# Fitting a minibinder to a phasin family protein

The binder covers a long, mostly helical surface of a phasin family protein, rich in leucines and aromatic side chains and dotted with polar ones. The binder has 77 residues and meets this surface with two helices.

Target: MDVMTDQIWTNLADNAQKALEPVSKLNELFVANLQKVAEFQMDALKSYADLASSQFTALTEIHDADSLKDFLTRQTEVAGELSQKIMEDLRTLGEMGSEFREEVTKVMEEVRETVTDGNDTEKAA

Starting binder: VSEELIARIVSKNMSQFSLLLQDVFRALDAVADAAVNGPDGDATLRRAIDDAEDALDKHVRVAKEGKAEVEEVERNN

Folding the sequences together gives this model.
């Protein structure tokens, strides 16, 4: 009785400890990804705000037909710049999400292998 | 070209520009959220790209229409 009960408690403790390690790893991955995405989003917002500010500043230059036409021409140029920037930024965020999912998958595979190895070692013992 | 025409074209253009900025900020926020949360990232990214492209096309169209309108008024003078 005592030997079987001791082995059951030892196996439970080992499996619980192995299960807790990946929770810490996953938490570290979630925090790191959140920080990376937040920093990128803030930098992107700053870039868009700078472009928007240039257009609001340009409003003060409009006083006749020629300056209005210049403003509208400049806006199409700014729209092209903004289009390139946001398309690049959205793709970069998508890549960050894909990389995060891959990292999570790797941790989950390590957990599966560790639990399997622990069970195999216990059996052999 | 009257002050009233200038004011109308500028007001229309800046109204569309404000809508563009809203759509850009929403697209960035939606894709950033999907990058953190994960599970539907591809669909979210595709929708955000399409919405951003549509908003940019509308802004460019409004600017080009404003320029063409000014040029037509000048031609009739």
């Amino acid at each position: 009785m005592d030997v079987m009960t001791d082995q059951i408690w030892t196996n439970l403790a080992d499996n619980a400890q192995k299960a807790l390690e990946p929770v810490s790893k996953l938490n570290e991955l979630f925090v790191a990804n959140l920080q990376k995405v937040a920093e990128f989003q803030m930098d992107a917002l700053k870039s868009y705000a700078d472009l928007a500010s240039s257009q609001f500043t340009a409003l003060t230059e409009i006083h006749d037909a020629d300056s209005l036409k210049d403003f509208l021409t400049r806006q199409t140029e700014v729209a092209g710049e903004l289009s390139q920037k946001i398309m690049e930024d959205l793709r970069t965020l998508g890549e960050m999400g894909s990389e995060f999912r891959e990292e999570v998958t790797k941790v989950m595979e390590e957990v599966r292998e560790t639990v399997t190895d622990g069970n195999d070692t216990e059996k052999a013992a | 070209v009257s002050e009233e025409l200038i004011a109308r074209i500028v007001s229309k253009n800046m109204s569309q520009f404000s809508l563009l900025l809203q759509d850009v900020f929403r697209a960035l926020d939606a894709v950033a959220d999907a990058a953190v949360n994960g599970p539907d990232g591809d669909a979210t990214l595709r929708r955000a790209i399409d919405d951003a492209e549509d908003a940019l096309d509308k802004h460019v169209r409004v600017a080009k229409e404003g320029k063409a309108e000014v040029e037509e008024v000048e031609r009739n003078n």

Every structure and change in binding here is computed, not measured. Each mutant makes one or more swaps in the binder and is compared with the running best, initially the starting design.

## 1. Position 21

Does glycine in place of Leu21 help, hurt or make no difference?

Prediction: It hurts. Leu21, in the first helix, rests against target Ala52, whereas glycine only grazes target Tyr48. Losing the side chain probably costs both packing and helix stability.

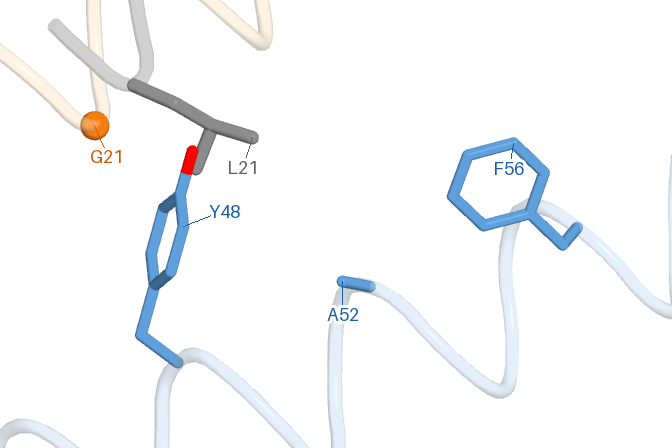
Glycine in place of Leu21 near target Tyr48, Ala52 and Phe56, with the old side chain gray, the new orange and target residues blue. In every panel, a dashed line is a polar contact in that particular model; only those that persist from model to model count as bonds in the text.

## 2. Position 17

Does tyrosine in place of Phe17 weaken binding?

Prediction: Yes, it does. This first-helix ring keeps target Ala52 and Gln55 but loses Phe56. The added hydroxyl may be awkward to accommodate in this design.

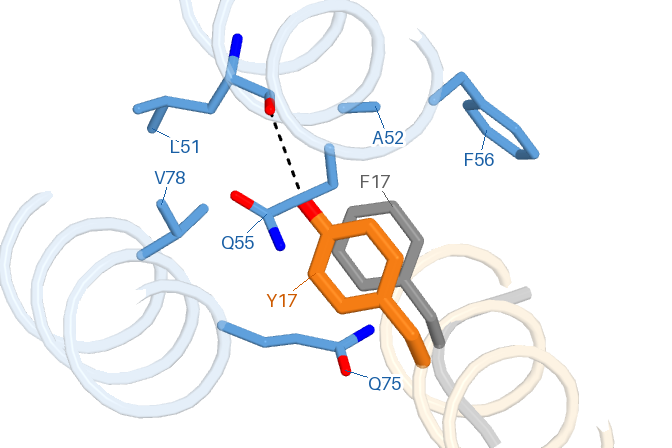
Tyrosine in place of Phe17, with target Ala52, Gln55 and Phe56.

## 3. Position 28

With proline in place of Leu28, should the binder keep, gain or lose binding?

Prediction: It likely keeps it, and the running best stays. Proline trades target Ala44, Leu45 and Leu93 for Ile86 and Leu90, and adds a backbone hydrogen bond to Gln41. These may offset the strain proline usually puts on a helix.

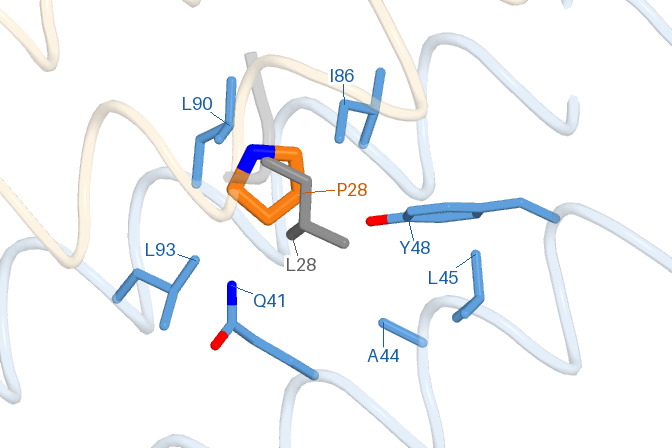
Proline in place of Leu28, with target Gln41, Ile86 and Leu90.

## 4. Position 10

Would glutamate in place of Val10 mature affinity?

Prediction: No, it erodes affinity sharply. Val10 nestles against target Ile62, and the mutant cannot be placed on the target with confidence. Burying a charge in this greasy patch is a plausible cause.

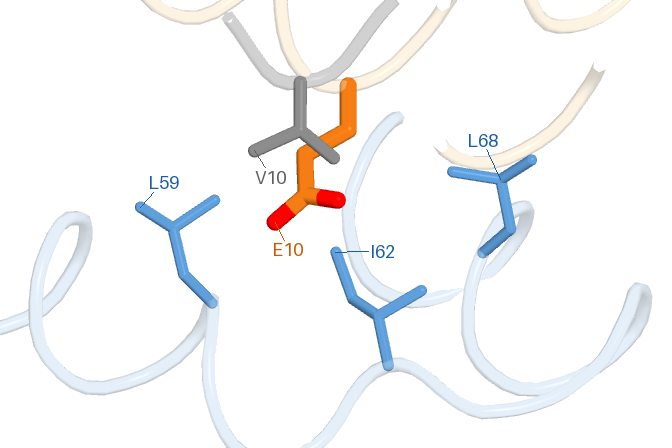
Glutamate in place of Val10, with target Leu59, Ile62 and Leu68.

## 5. Positions 25, 53 and 66

Is a mutant with leucine in place of Phe25, arginine in place of Glu53 and serine in place of Gly66 a downgrade?

Prediction: No, a large upgrade, and all three swaps carry forward. Leu25 keeps target Leu45 but releases Tyr48. In the second helix, Arg53 still lies against target Met87, while Ser66 settles onto target Leu72, which glycine only brushed. Serine may also steady the helix, but no swap can be credited alone.

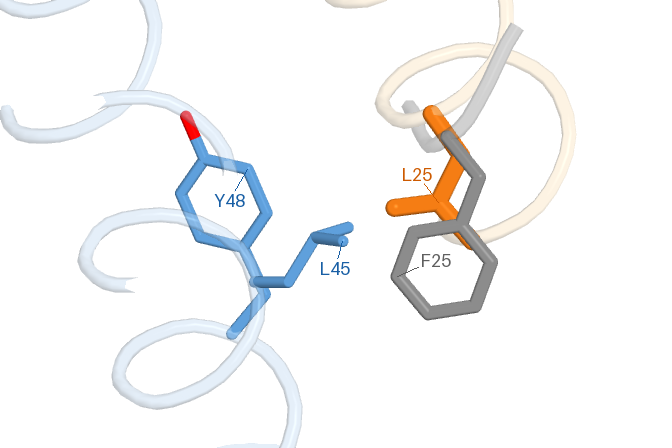
Leucine in place of Phe25, with target Leu45 and Tyr48.

## 6. Position 21

Does tyrosine in place of Leu21 tighten or loosen the modelled complex?

Prediction: It loosens it. Tyrosine adds target Tyr48 to its Ala52 contact, but binder Met14, Phe17 and Ala32 each lose a partner. With glycine also unfavorable, this site seems to prefer a medium-sized side chain.

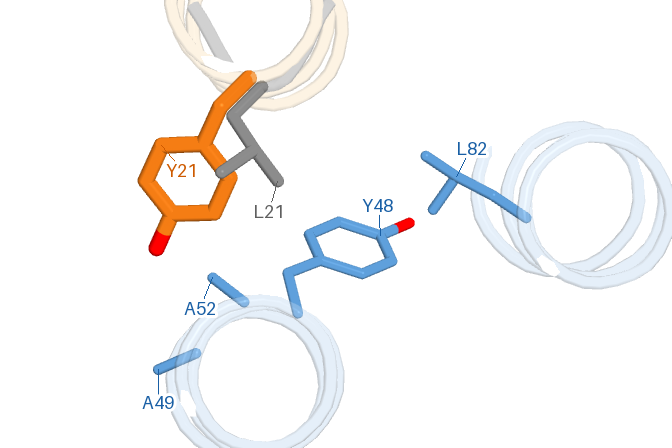
Tyrosine in place of Leu21, with target Tyr48 and Ala52.

## 7. Position 13

How does phenylalanine in place of Asn13 rate: helpful, harmful or neutral?

Prediction: Helpful, and it joins the running best. Asparagine touches target Leu72; the ring reaches Phe71 as well. A hydrophobic group on the first helix probably suits these oily neighbors better than an amide.

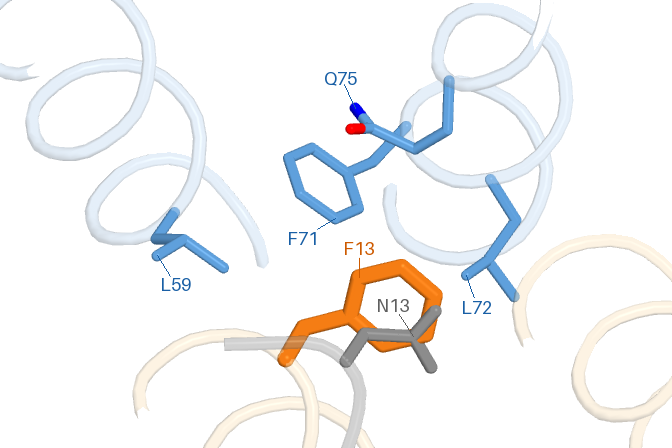
Phenylalanine in place of Asn13, with target Phe71 and Leu72.

## 8. Positions 9, 17 and 35

Do leucine in place of Ile9, alanine in place of Phe17 and proline in place of Ala35 weaken binding?

Prediction: No, binding looks unaffected, and the swaps are left behind. Leu9 keeps target Leu68, while Ala17 gives up target Leu51, Ala52 and Gln55. Pro35 exchanges a backbone hydrogen bond to target Asn33 for contact with Gly97. New packing elsewhere may compensate for the missing ring.

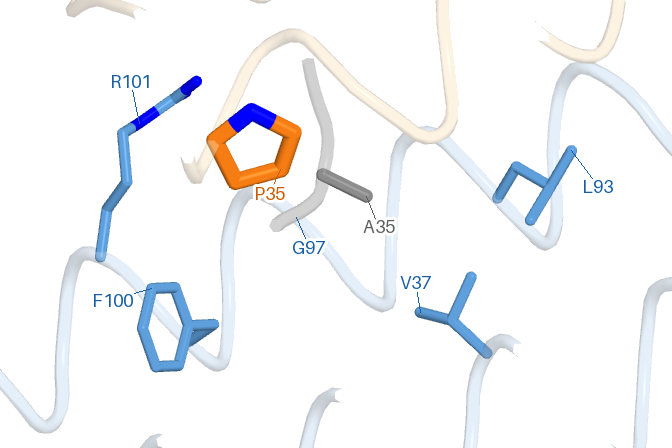
Proline in place of Ala35, with target Leu93, Gly97 and Phe100.

## 9. Position 39

Is glutamate in place of Pro39 expected to keep, gain or lose binding?

Prediction: It likely gains binding, and is carried forward. Proline, in the loop between the helices, hardly reaches target Arg101; with glutamate, a backbone hydrogen bond forms. A freer loop or a negative charge near arginine could contribute.

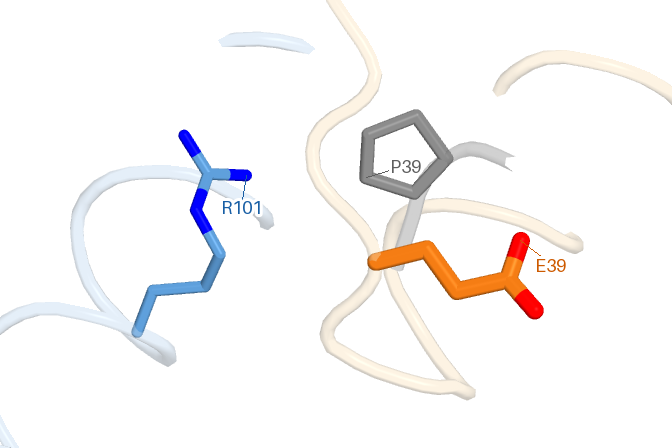
Glutamate in place of Pro39, with target Arg101.

## 10. Positions 13, 71 and 74

Would leucine in place of Phe13, asparagine in place of Glu71 and valine in place of Glu74 mature affinity?

Prediction: No, they erode it. Leu13 keeps target Leu59 and Phe71 but trades Gln75 for Leu72. Position 71 stays marginal, and Val74, late in the second helix, loses the salt bridge to target Lys69. That loss is a reasonable suspect, though it is not isolated.

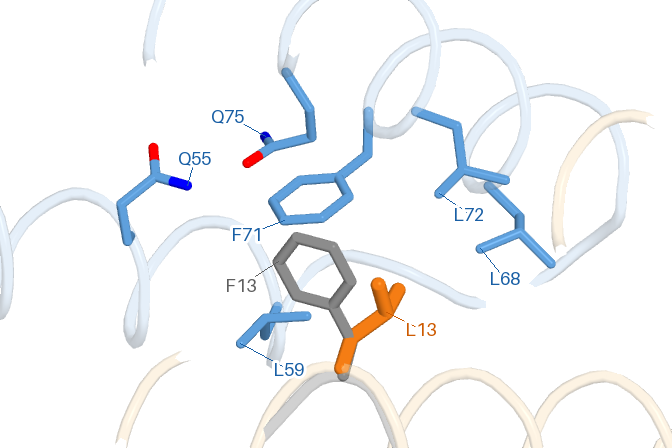
Leucine in place of Phe13, with target Leu59, Phe71, Leu72 and Gln75.

## 11. Position 67

Should tyrosine in place of Lys67 count as a downgrade?

Prediction: No, essentially a lateral move, and it is not adopted. Tyrosine keeps target Leu72 and exchanges a hydrogen bond to Thr73 for packing against Lys69, apparently an even trade.

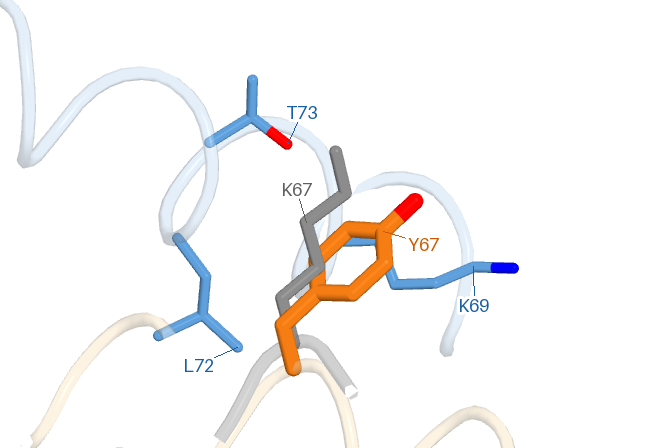
Tyrosine in place of Lys67, with target Lys69, Leu72 and Thr73.

## 12. Positions 21, 39 and 63

Do valine in place of Leu21, aspartate in place of Glu39 and serine in place of Ala63 tighten or loosen the complex?

Prediction: Neither, so the running best stands. Leu21 by now only skims target Ala52, leaving valine little to lose, and Ser63 keeps target Gln75. Asp39 retains the charge but not the backbone bond to target Arg101, suggesting that this bond is dispensable.

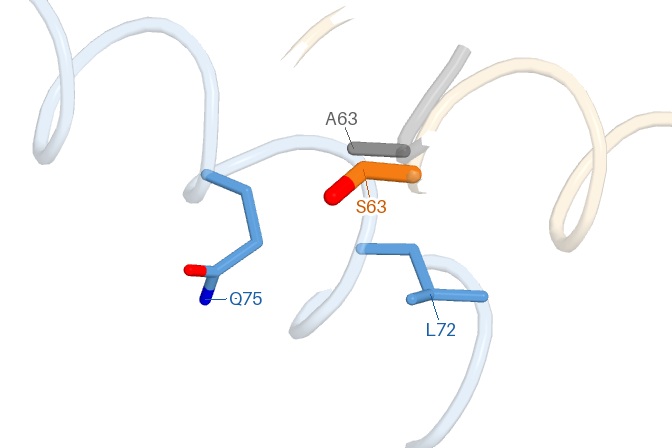
Serine in place of Ala63, with target Leu72 and Gln75.

## 13. Positions 39, 45 and 74

Do alanine in place of Glu39, phenylalanine in place of Leu45 and valine in place of Glu74 help, hurt or do neither?

Prediction: They hurt badly. Phe45, in the second helix, adds target Arg91 to its Leu90 contact, but the links to target Arg101 and Lys69 disappear. Removing acids near both basic residues may be costly, although the larger ring could share the blame.

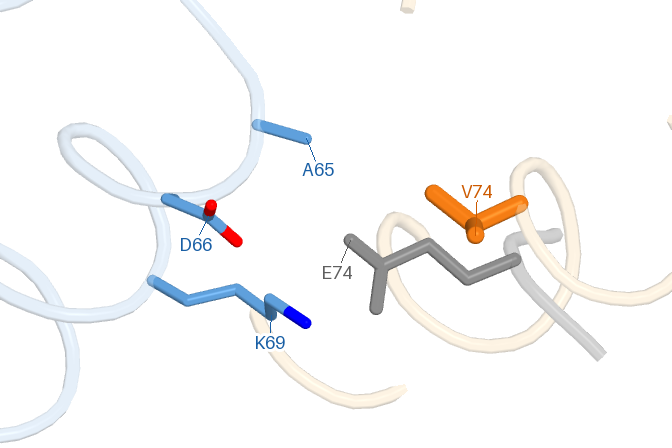
Valine in place of Glu74, with target Ala65, Asp66 and Lys69.

## 14. Positions 17, 39 and 74

Do asparagine in place of Phe17, aspartate in place of Glu39 and tyrosine in place of Glu74 weaken binding?

Prediction: Yes, greatly. No reliable bound arrangement emerges, so the new contacts are unknown. The swaps remove the ring beside target Phe56 and the acid that pairs with target Lys69, and either could matter.

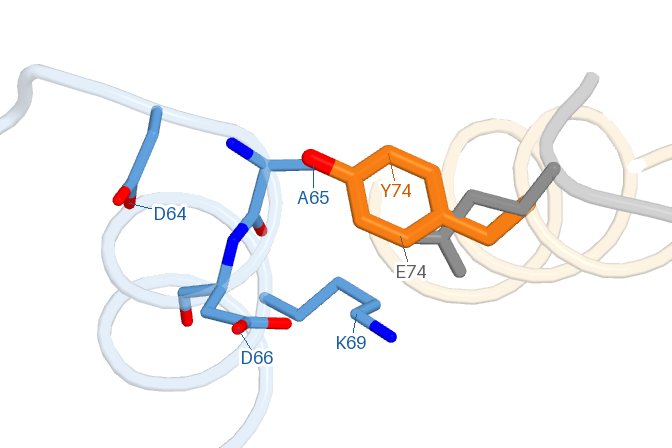
Tyrosine in place of Glu74, laid onto the earlier design's pose near target Asp66 and Lys69.

## 15. Position 17

In the current running best, would tyrosine in place of Phe17 keep, gain or lose binding?

Prediction: It likely keeps it, and phenylalanine stays. Tyrosine lets go of target Ala52, but this time holds Phe56 and hydrogen-bonds to Gln55 and Gln75. Finding polar partners may explain why a swap that hurt the starting design is tolerated here.

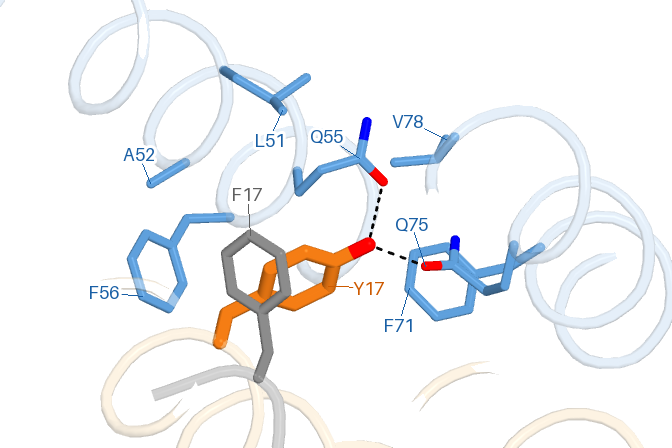
Tyrosine in place of Phe17, with target Gln55, Phe56 and Gln75.

## 16. Position 29

Is alanine in place of Asp29 an affinity-maturing change?

Prediction: No, affinity stays flat, and aspartate remains. The first helix loses a hydrogen bond to target Gln41, which perhaps offers little advantage over bonding with water.

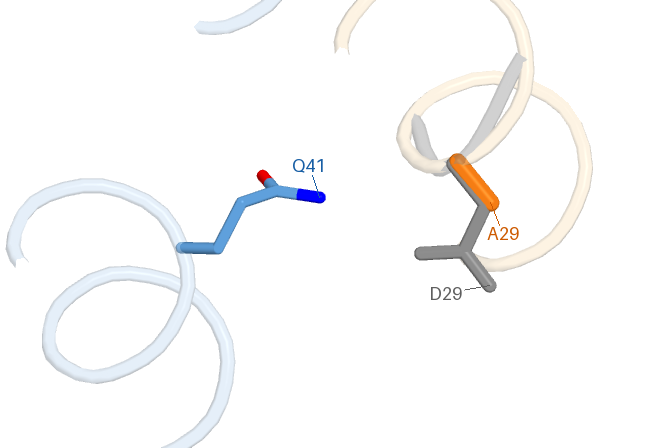
Alanine in place of Asp29, with target Gln41.

## 17. Positions 35, 53 and 74

Do glutamine in place of Ala35, methionine in place of Arg53 and aspartate in place of Glu74 make a downgrade?

Prediction: Yes, a downgrade. Gln35 hydrogen-bonds to target Asn33 and touches Met96 and Gly97, while Met53 gains packing on target Ser83 and Met87. Asp74 keeps the salt bridge to target Lys69, though not the packing, and still sits near the like-charged target Asp66. Binder Glu39 loses its backbone bond. These mixed changes give no clear explanation.

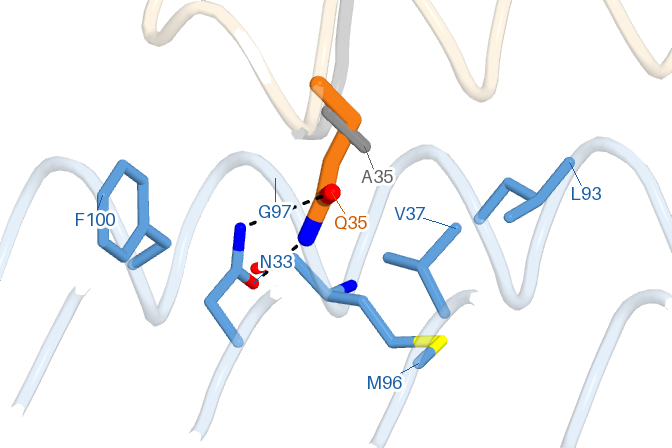
Glutamine in place of Ala35, with target Asn33, Met96 and Gly97.

## The final design

The best design overall is mutant 9, carrying Phe13, Leu25, Glu39, Arg53 and Ser66. It is predicted to bind far better than the start, with a confidently modelled interface.

Final binder: VSEELIARIVSKFMSQFSLLLQDVLRALDAVADAAVNGEDGDATLRRAIDDARDALDKHVRVAKESKAEVEEVERNN

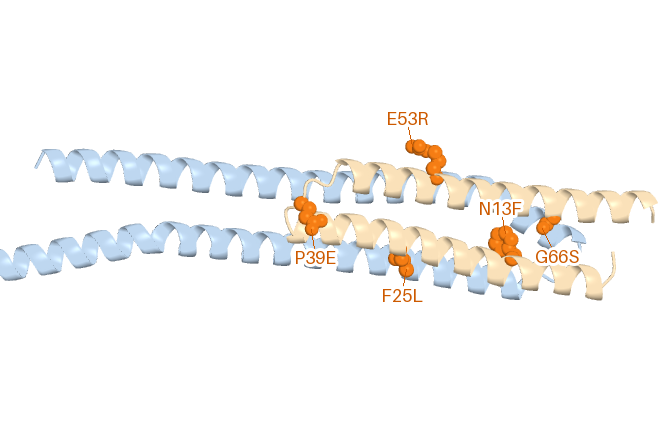
The final complex, with the target pale blue, the binder pale orange and side chains that differ from the start as orange spheres.

## What this target wants

The predictions favor a hydrophobic stripe along the binder's first helix: Val10 against target Leu59, an aromatic Phe13 against target Leu59 and Phe71, and a medium-sized aliphatic residue at 21. Phe17 covers target Ala52 and Phe56, though its replaceability depends on context. Binder Val24, Leu28 and Val31 extend the stripe toward target Ile86, Leu90 and Leu93. Leu25, Arg53 and Ser66 are favored as a set.

Around this core, the models favor an acidic residue at binder position 39, near target Arg101, and glutamate at 74, paired with target Lys69. Every mutant altering Glu74 is predicted to bind worse, although each carries other swaps. The hydrogen bonds from binder Asp29 and Lys67 appear optional.

The predictions argue against glutamate at 10, glycine or tyrosine at 21, and assuming that extra contacts mean tighter binding.